Researcher: This site on a PIN domain nuclease from a Candidatus Pacearchaeota archaeon mixes hydrophobic side chains with charged ones. A binder has to cover the greasy surface without stranding those charges away from water or a partner.

The target sequence is MGIGIGTQNRKLCLDTSALIELYTDNEDIVDIVEKRDEICVTPITIFEFGKRKLPLVIIEDINKDHITLTLGYPEIILGLKIFKELVKKGDLINDNDILIGAICIANNVPLLTLNKKHFKKLERFGLKLV

The starting design, a 75-residue minibinder, is MSERELEALVERLVPELIAVARASANGGGVMRGARVYFAMQRFKREYRMTDAEYERLVERYAVAKAEYDAEVAAQ

This is the structural model for those sequences.
Amino acid sequence: MGIGIGTQNRKLCLDTSALIELYTDNEDIVDIVEKRDEICVTPITIFEFGKRKLPLVIIEDINKDHITLTLGYPEIILGLKIFKELVKKGDLINDNDILIGAICIANNVPLLTLNKKHFKKLERFGLKLV
Amino acid sequence: MSERELEALVERLVPELIAVARASANGGGVMRGARVYFAMQRFKREYRMTDAEYERLVERYAVAKAEYDAEVAAQ
Repeated sequence: MGIGIGTQNRKLCLDTSALIELYTDNEDIVDIVEKRDEICVTPITIFEFGKRKLPLVIIEDINKDHITLTLGYPEIILGLKIFKELVKKGDLINDNDILIGAICIANNVPLLTLNKKHFKKLERFGLKLV
Repeated sequence: MSERELEALVERLVPELIAVARASANGGGVMRGARVYFAMQRFKREYRMTDAEYERLVERYAVAKAEYDAEVAAQ
């Protein structure tokens, strides 16, 4: 059996806000990220981050270790289920946050974000926040 | 700076950026990218590079990185 600490710290997904802070050398974010075995991003996060003024070669390198979580049919269906529940409760958040959350939930990967207010609405669907 | 000075600087700095990428290989693409980016920003500031000069460094690094990645994949 693997080390319990390693299992709990194996993967961490960053949304756009966290990735931006990492790339501005925010030491609190760097410390959190360095303690994890594997850092993941979503396709949505890569696109949003890539719109910033950063060298494309840096962005392309992010994906070379196959750490981009997929946005496939299961993630889309989960996102739609979440969307419909949030509409019923009057708790709707923007589409991109729903999809990022759905990806993390479907892959059982905790999310690091500086925008916890929106993502806390997804905890009831299984999202784990760092 | 002059074109000659910029070319000499870029020739010296690109291997240093590749060394950073190599030293960061076990950290994954997100952290490797961050560490290379920090080095690029440090060099831009240290050598007071204009945006155009900085873009020249970035373009040359991209070529060298592609060659480095191809070498690693062939091993």

Modeller: All the structures and effects of changes we discuss come from computation, not measurement.

Researcher: Does the variant with Met40 to Ser and Ala62 to Ile bind more tightly than the starting binder?

Modeller: No, far less tightly, by prediction. Met40 originally rests against target Ile58, and Ala62 against target Val57. The variant cannot be placed reliably, so contacts cannot say which change is responsible.

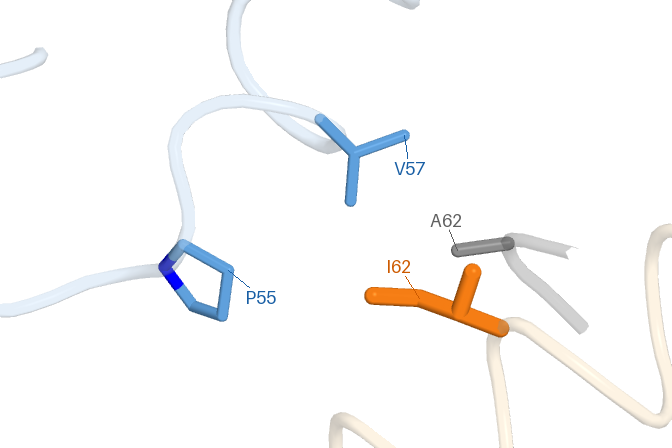
Ala62 to Ile beside target Pro55 and Val57, with the old side chain gray, the new one orange and target residues blue. Each close-up shows one of several predicted models, with close polar atoms joined by dashes; the text follows the consensus of the predictions, so the two can differ.

Researcher: What happens when the binder carries Val30 to Leu and Ala34 to Lys?

Modeller: Predicted binding improves, making this the best design so far. Val30 touches target Ile39 and Ile67, whereas the longer leucine reaches target Leu19, Leu22, Tyr23, Ile39 and Ile62. Lys34 adds a salt bridge to target Asp25. Either change could contribute, and both carry forward.

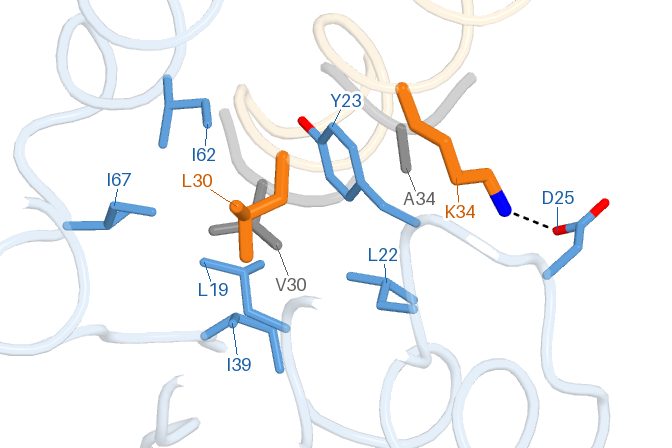
Val30 to Leu and Ala34 to Lys near target Leu22, Tyr23, Asp25 and Ile39.

Researcher: Would binding suffer with Val36 to Met, Met40 to Phe and Lys65 to Asn?

Modeller: Yes, it is predicted to suffer. Binder positions 36 and 40 still meet target Ile58, but Asn65 gives up lysine's contact with target Val57 and its salt bridge to target Asp61, a plausible cause.

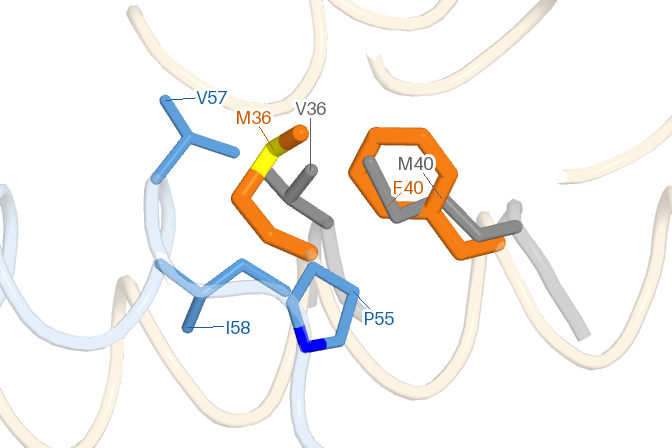
Met40 to Phe and Val36 to Met near target Pro55, Val57 and Ile58.

Researcher: Would you expect Gly27 to Glu and Leu30 to Lys to loosen the binder's hold?

Modeller: Yes, the modelled hold loosens. Binder position 27 has no lasting contact either way. Lys30 leaves the hydrophobic patch to hydrogen-bond with the backbone of target Val33, Glu34 and Arg36, perhaps because burying a charge is costly.

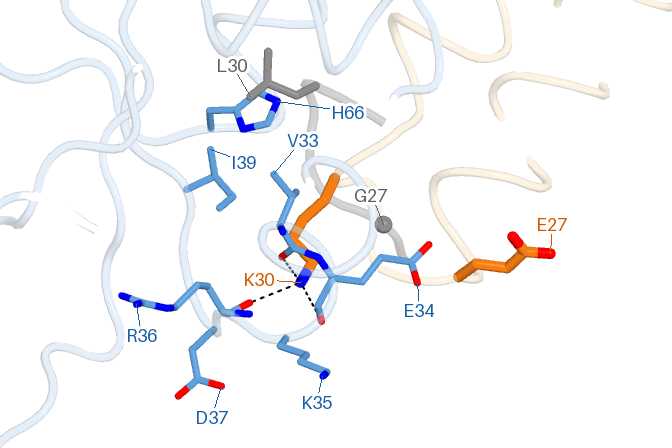
Leu30 to Lys and Gly27 to Glu near target Val33, Glu34 and Arg36, with the old binder overlaid on the new pose.

Researcher: Should Tyr37 to Trp with Lys65 to Tyr enhance or reduce affinity?

Modeller: Neither is expected, so the pair is dropped. Trp37 gains target Tyr23 but loses Pro55, while Tyr65 replaces the salt bridge to target Asp61 with a hydrogen bond and packing. These may be even trades.

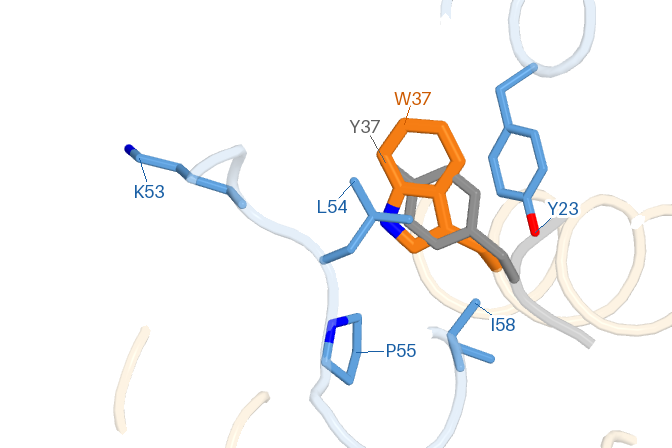
Tyr37 to Trp near target Tyr23, Leu54 and Pro55.

Researcher: Does the Phe38 to Leu variant bind more tightly than the best design so far?

Modeller: Yes, more tightly in the prediction, and Leu38 stays. Phenylalanine lies against target Tyr23 and Asp25, which leucine only grazes. The ring might crowd that spot, but the contacts don't establish why leucine helps.

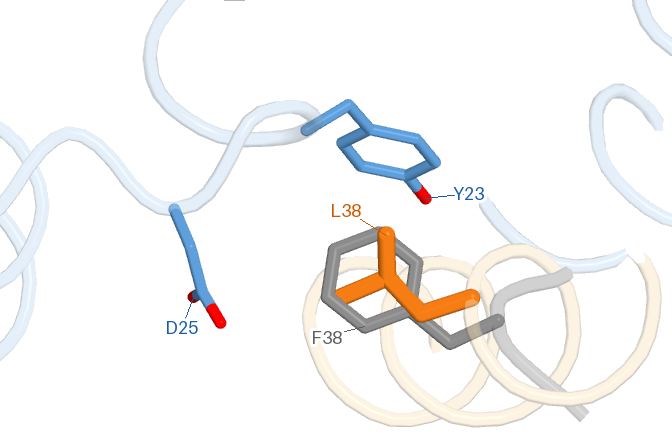
Phe38 to Leu beside target Tyr23 and Asp25.

Researcher: What happens with Tyr37 to Trp alone?

Modeller: Predicted binding stays level, and Tyr37 remains. Both rings touch target Tyr23, Leu54 and Ile58, though tryptophan misses Pro55. Its extra bulk apparently buys nothing.

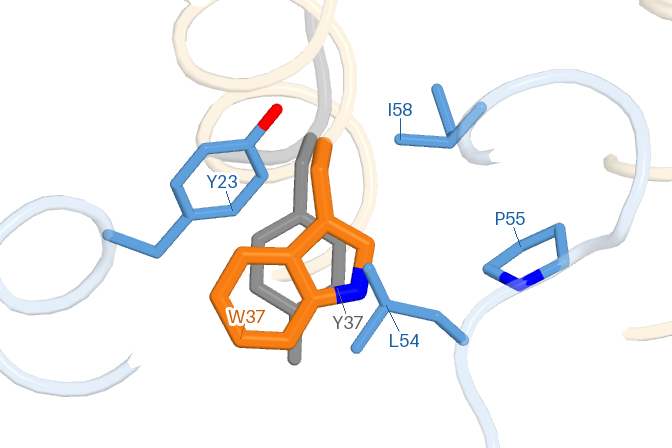
Tyr37 to Trp among target Tyr23, Leu54, Pro55 and Ile58.

Researcher: Would binding suffer from Lys34 to Ala?

Modeller: Yes, computed binding suffers. Alanine keeps the backbone hydrogen bond to target Tyr23 but loses the target's Asp25 salt bridge and Leu22 contact. This isolated change suggests that the lysine side chain itself contributes.

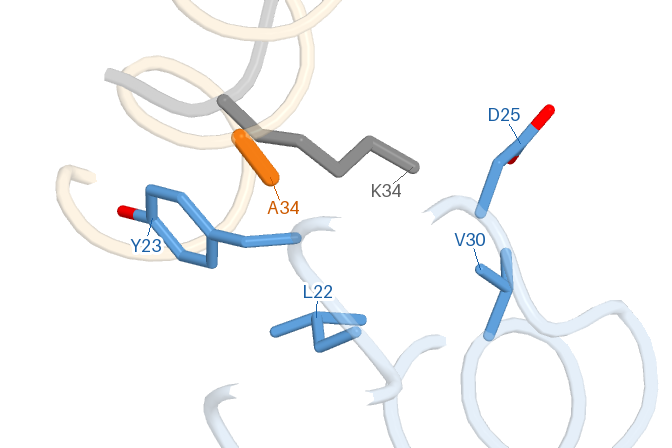
Lys34 to Ala beside target Leu22, Tyr23 and Asp25.

Researcher: Would Val36 to Ile loosen the hold?

Modeller: No, the predicted hold is unchanged, and Val36 stays. Both branched side chains lean on target Ile58, apparently doing the same job.

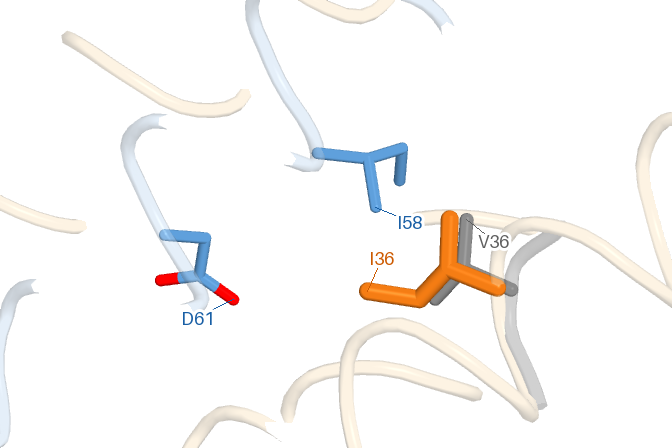
Val36 to Ile near target Ile58 and Asp61.

Researcher: Is the binder's Val58 to Ile affinity-enhancing or affinity-reducing?

Modeller: It is expected to be neither, and is not kept. Either residue touches target Pro55, and the added carbon finds no new partner.

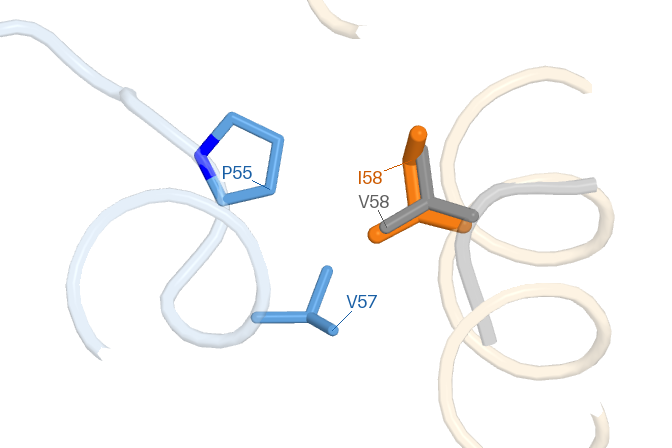
Val58 to Ile near target Pro55 and Val57.

Researcher: Does combining Met31 to Ile, Lys34 to Val and Lys65 to Trp give tighter binding?

Modeller: No, predicted binding is far weaker. Binder position 31 trades target Leu22 for Val33. Both lysines' salt bridges, to target Asp25 and Asp61, disappear, although Trp65 hydrogen-bonds to the latter. Binder Leu30 also loses target Tyr23. No single change can take the blame.

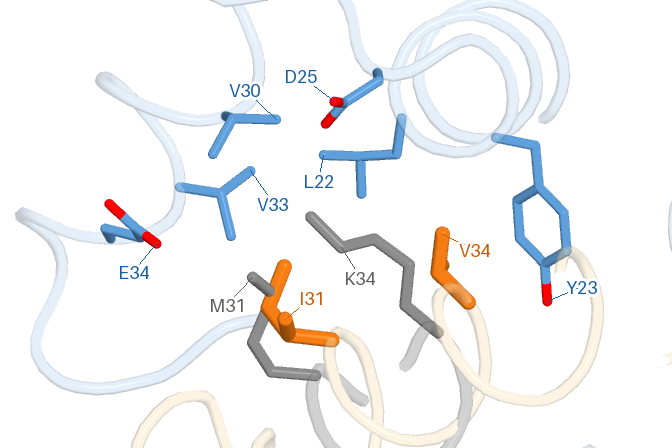
Lys34 to Val and Met31 to Ile near target Leu22, Tyr23, Asp25 and Val33.

Researcher: What happens with Gly28 to Tyr, in the loop before the binder's second helix?

Modeller: Binding is predicted to deteriorate. Glycine only brushes target Asp65, while tyrosine hydrogen-bonds to the backbone of target Arg36, Asp37 and Glu38. Those gains don't explain the decline, though the loop may need glycine's conformational freedom.

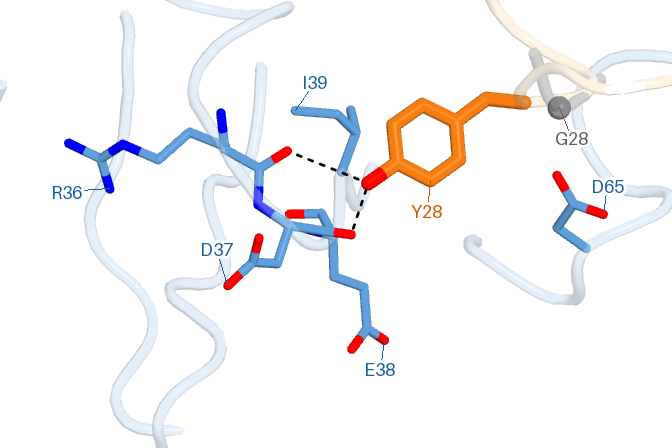
Gly28 to Tyr near target Arg36, Asp37, Glu38 and Asp65.

Researcher: Would binding suffer with Gly29 to Ile and Asp69 to Gly?

Modeller: Yes, severely, the prediction says. Ile29 meets target Val33 and Ile39 but loses glycine's backbone hydrogen bond to target Asp65, and neighbouring Leu30 loses target Tyr23 and Ile39. Gly69 also forfeits a salt bridge to target Lys64. Both crowding and the lost charge could matter.

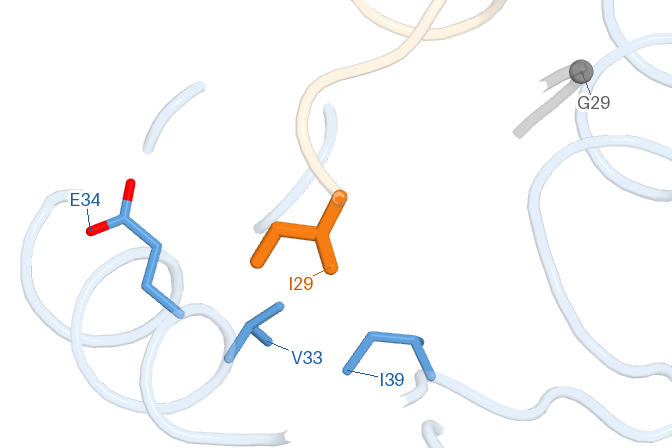
Gly29 to Ile near target Val33, Glu34 and Ile39, with the old binder overlaid on the new pose.

Researcher: Would you expect Leu30 to Tyr to loosen the hold?

Modeller: Yes, the modelled hold loosens greatly. Tyrosine keeps target Leu22 but exchanges Tyr23, Ile39 and Ile62 for Val33 and His66. Binder positions 29, 30 and 34 all lose their backbone hydrogen bonds to the target, suggesting that the ring cannot fit where leucine sits.

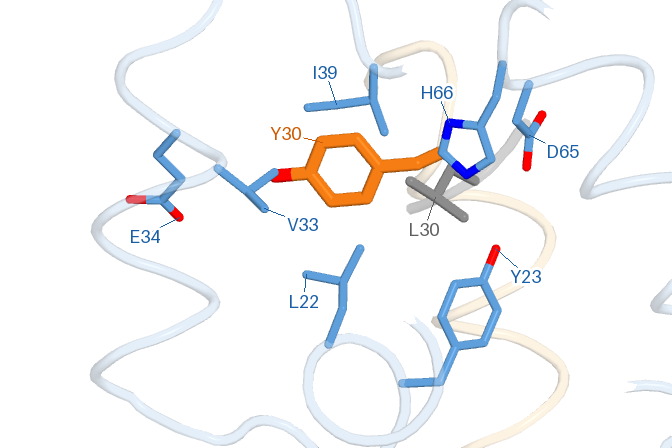
Leu30 to Tyr near target Leu22, Tyr23, Val33 and His66.

Researcher: Should Ala21 to Leu, Val36 to Ile and Lys65 to Tyr together enhance or reduce affinity?

Modeller: They are expected to enhance it, and all three join the best design so far. Leu21, in the first helix, grazes target Asp61, where alanine has no steady contact. Ile36 keeps target Ile58. Tyr65 lies against target Val57 and Asp61, with a hydrogen bond replacing the salt bridge. Ile36 and Tyr65 each appear in earlier neutral variants, so the credit is unresolved.

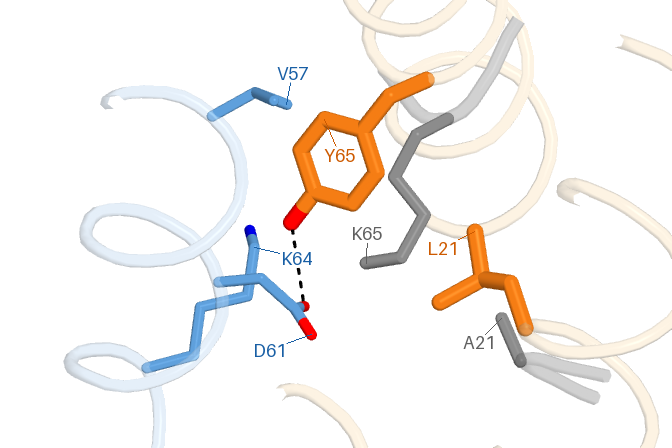
Lys65 to Tyr and Ala21 to Leu near target Val57, Asp61 and Lys64.

Researcher: Does the Met31 to Leu variant bind more tightly than that design?

Modeller: No, it is predicted to bind far less tightly. Methionine touches target Leu22, while the variant has no dependable bound arrangement. A flexible, unbranched chain may be needed here, but that is an inference.

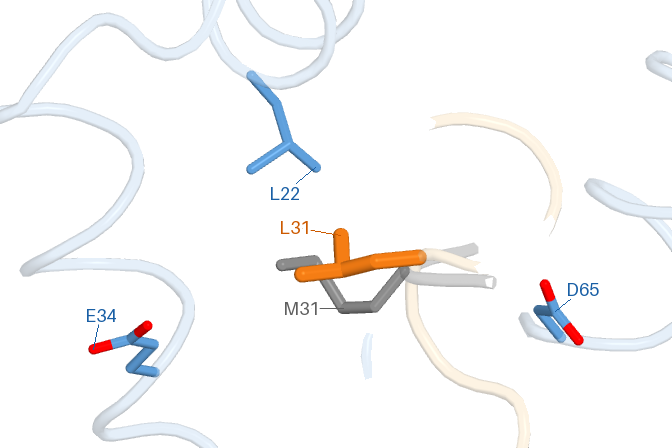
Met31 to Leu near target Leu22, Glu34 and Asp65.

Researcher: What happens with Leu30 to Tyr plus Ile36 to Leu?

Modeller: Predicted binding deteriorates sharply. The binder shifts, and Tyr30 holds none of leucine's contacts, although Leu36 keeps target Ile58 and adds Asp61. Given its effect alone, tyrosine is the likelier cause.

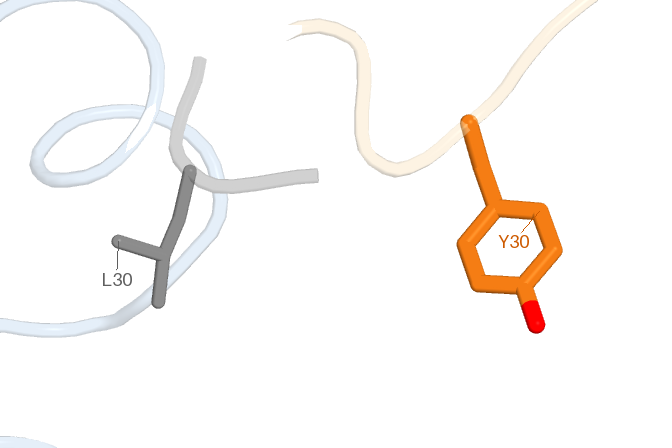
Leu30 to Tyr, with the old binder overlaid on the new pose and no target residue near enough to draw.

Researcher: Would binding suffer with Leu30 to Ile and Lys34 to Ala?

Modeller: Yes, it is expected to. Ile30 stays in the hydrophobic patch but no longer packs against target Leu22 and Tyr23, and Ala34 loses the bridge to target Asp25. Ala34 is unfavorable alone, so isoleucine's share is uncertain.

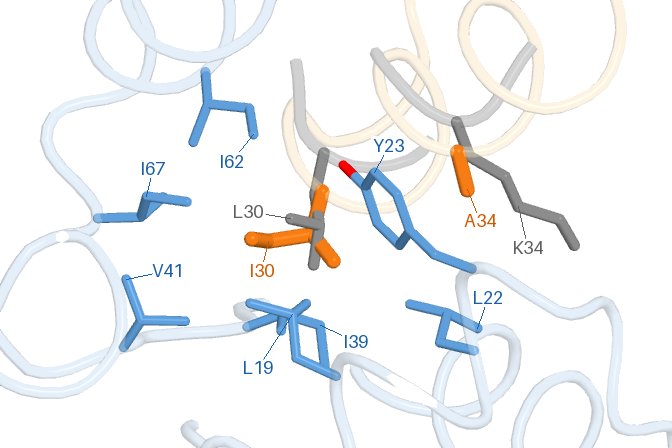
Leu30 to Ile and Lys34 to Ala near target Leu19, Leu22, Tyr23 and Ile39.

Researcher: Would Gly29 to Asn and Tyr65 to Glu loosen the hold?

Modeller: Yes, the computed hold is much looser. Asn29 loses the backbone hydrogen bond to target Asp65, and binder Leu30 loses its own to target Tyr23. Glu65 replaces tyrosine's contacts with a negative charge near target Asp61, probably a repulsive pairing.

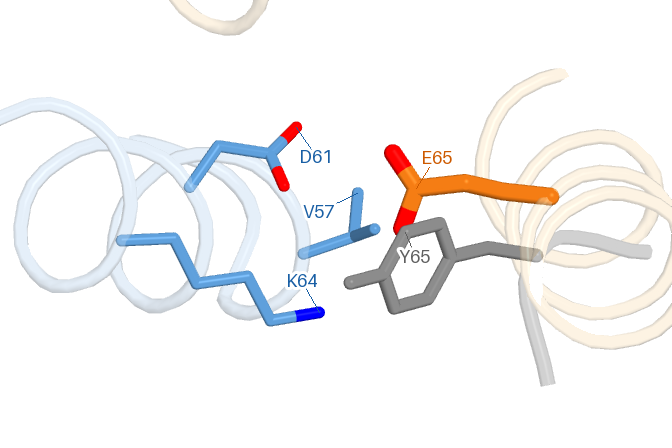
Tyr65 to Glu near target Val57, Asp61 and Lys64.

Researcher: Which design is best overall?

Modeller: The one carrying Ala21 to Leu, Val30 to Leu, Ala34 to Lys, Val36 to Ile, Phe38 to Leu and Lys65 to Tyr. It is predicted to bind far better than the start, with a confidently modelled interface.

Its sequence is MSERELEALVERLVPELIAVLRASANGGGLMRGKRIYLAMQRFKREYRMTDAEYERLVERYAVAYAEYDAEVAAQ

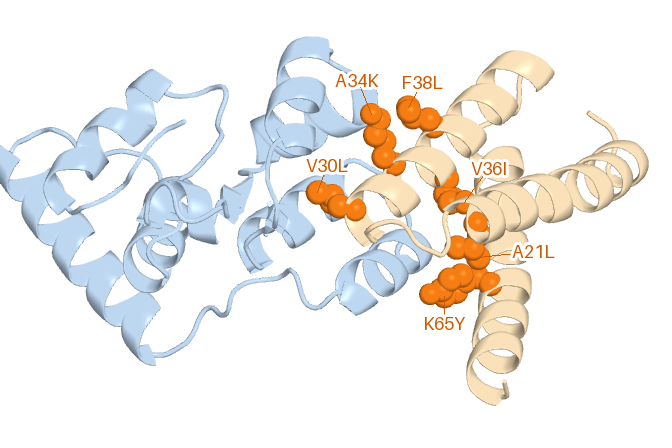
The final complex, with the target pale blue, the binder pale orange and side chains that differ from the start as orange spheres.

Researcher: What does this target want from a binder?

Modeller: The predictions favor an interface centred on the binder's second helix. Leu30 fills the patch around target Leu22, Tyr23, Ile39 and Ile62, and Lys34 pairs with target Asp25. Gly29 hydrogen-bonds to target Asp65, and Met31 meets target Leu22. Further along, binder position 36 accepts valine or isoleucine, 37 accepts tyrosine or tryptophan, and 38 prefers leucine to phenylalanine. On the third helix, the favored designs cover target Pro55 and Val57 with hydrophobic groups, offer target Asp61 a tyrosine or lysine from position 65, and pair Asp69 with target Lys64.

In the binder, the predictions argue against tyrosine at 28 or 30, leucine at 31 and alanine at 34. Less certainly, because these come only in combinations, they also disfavor replacing Gly29, putting a charge at 30 or placing an acid at 65.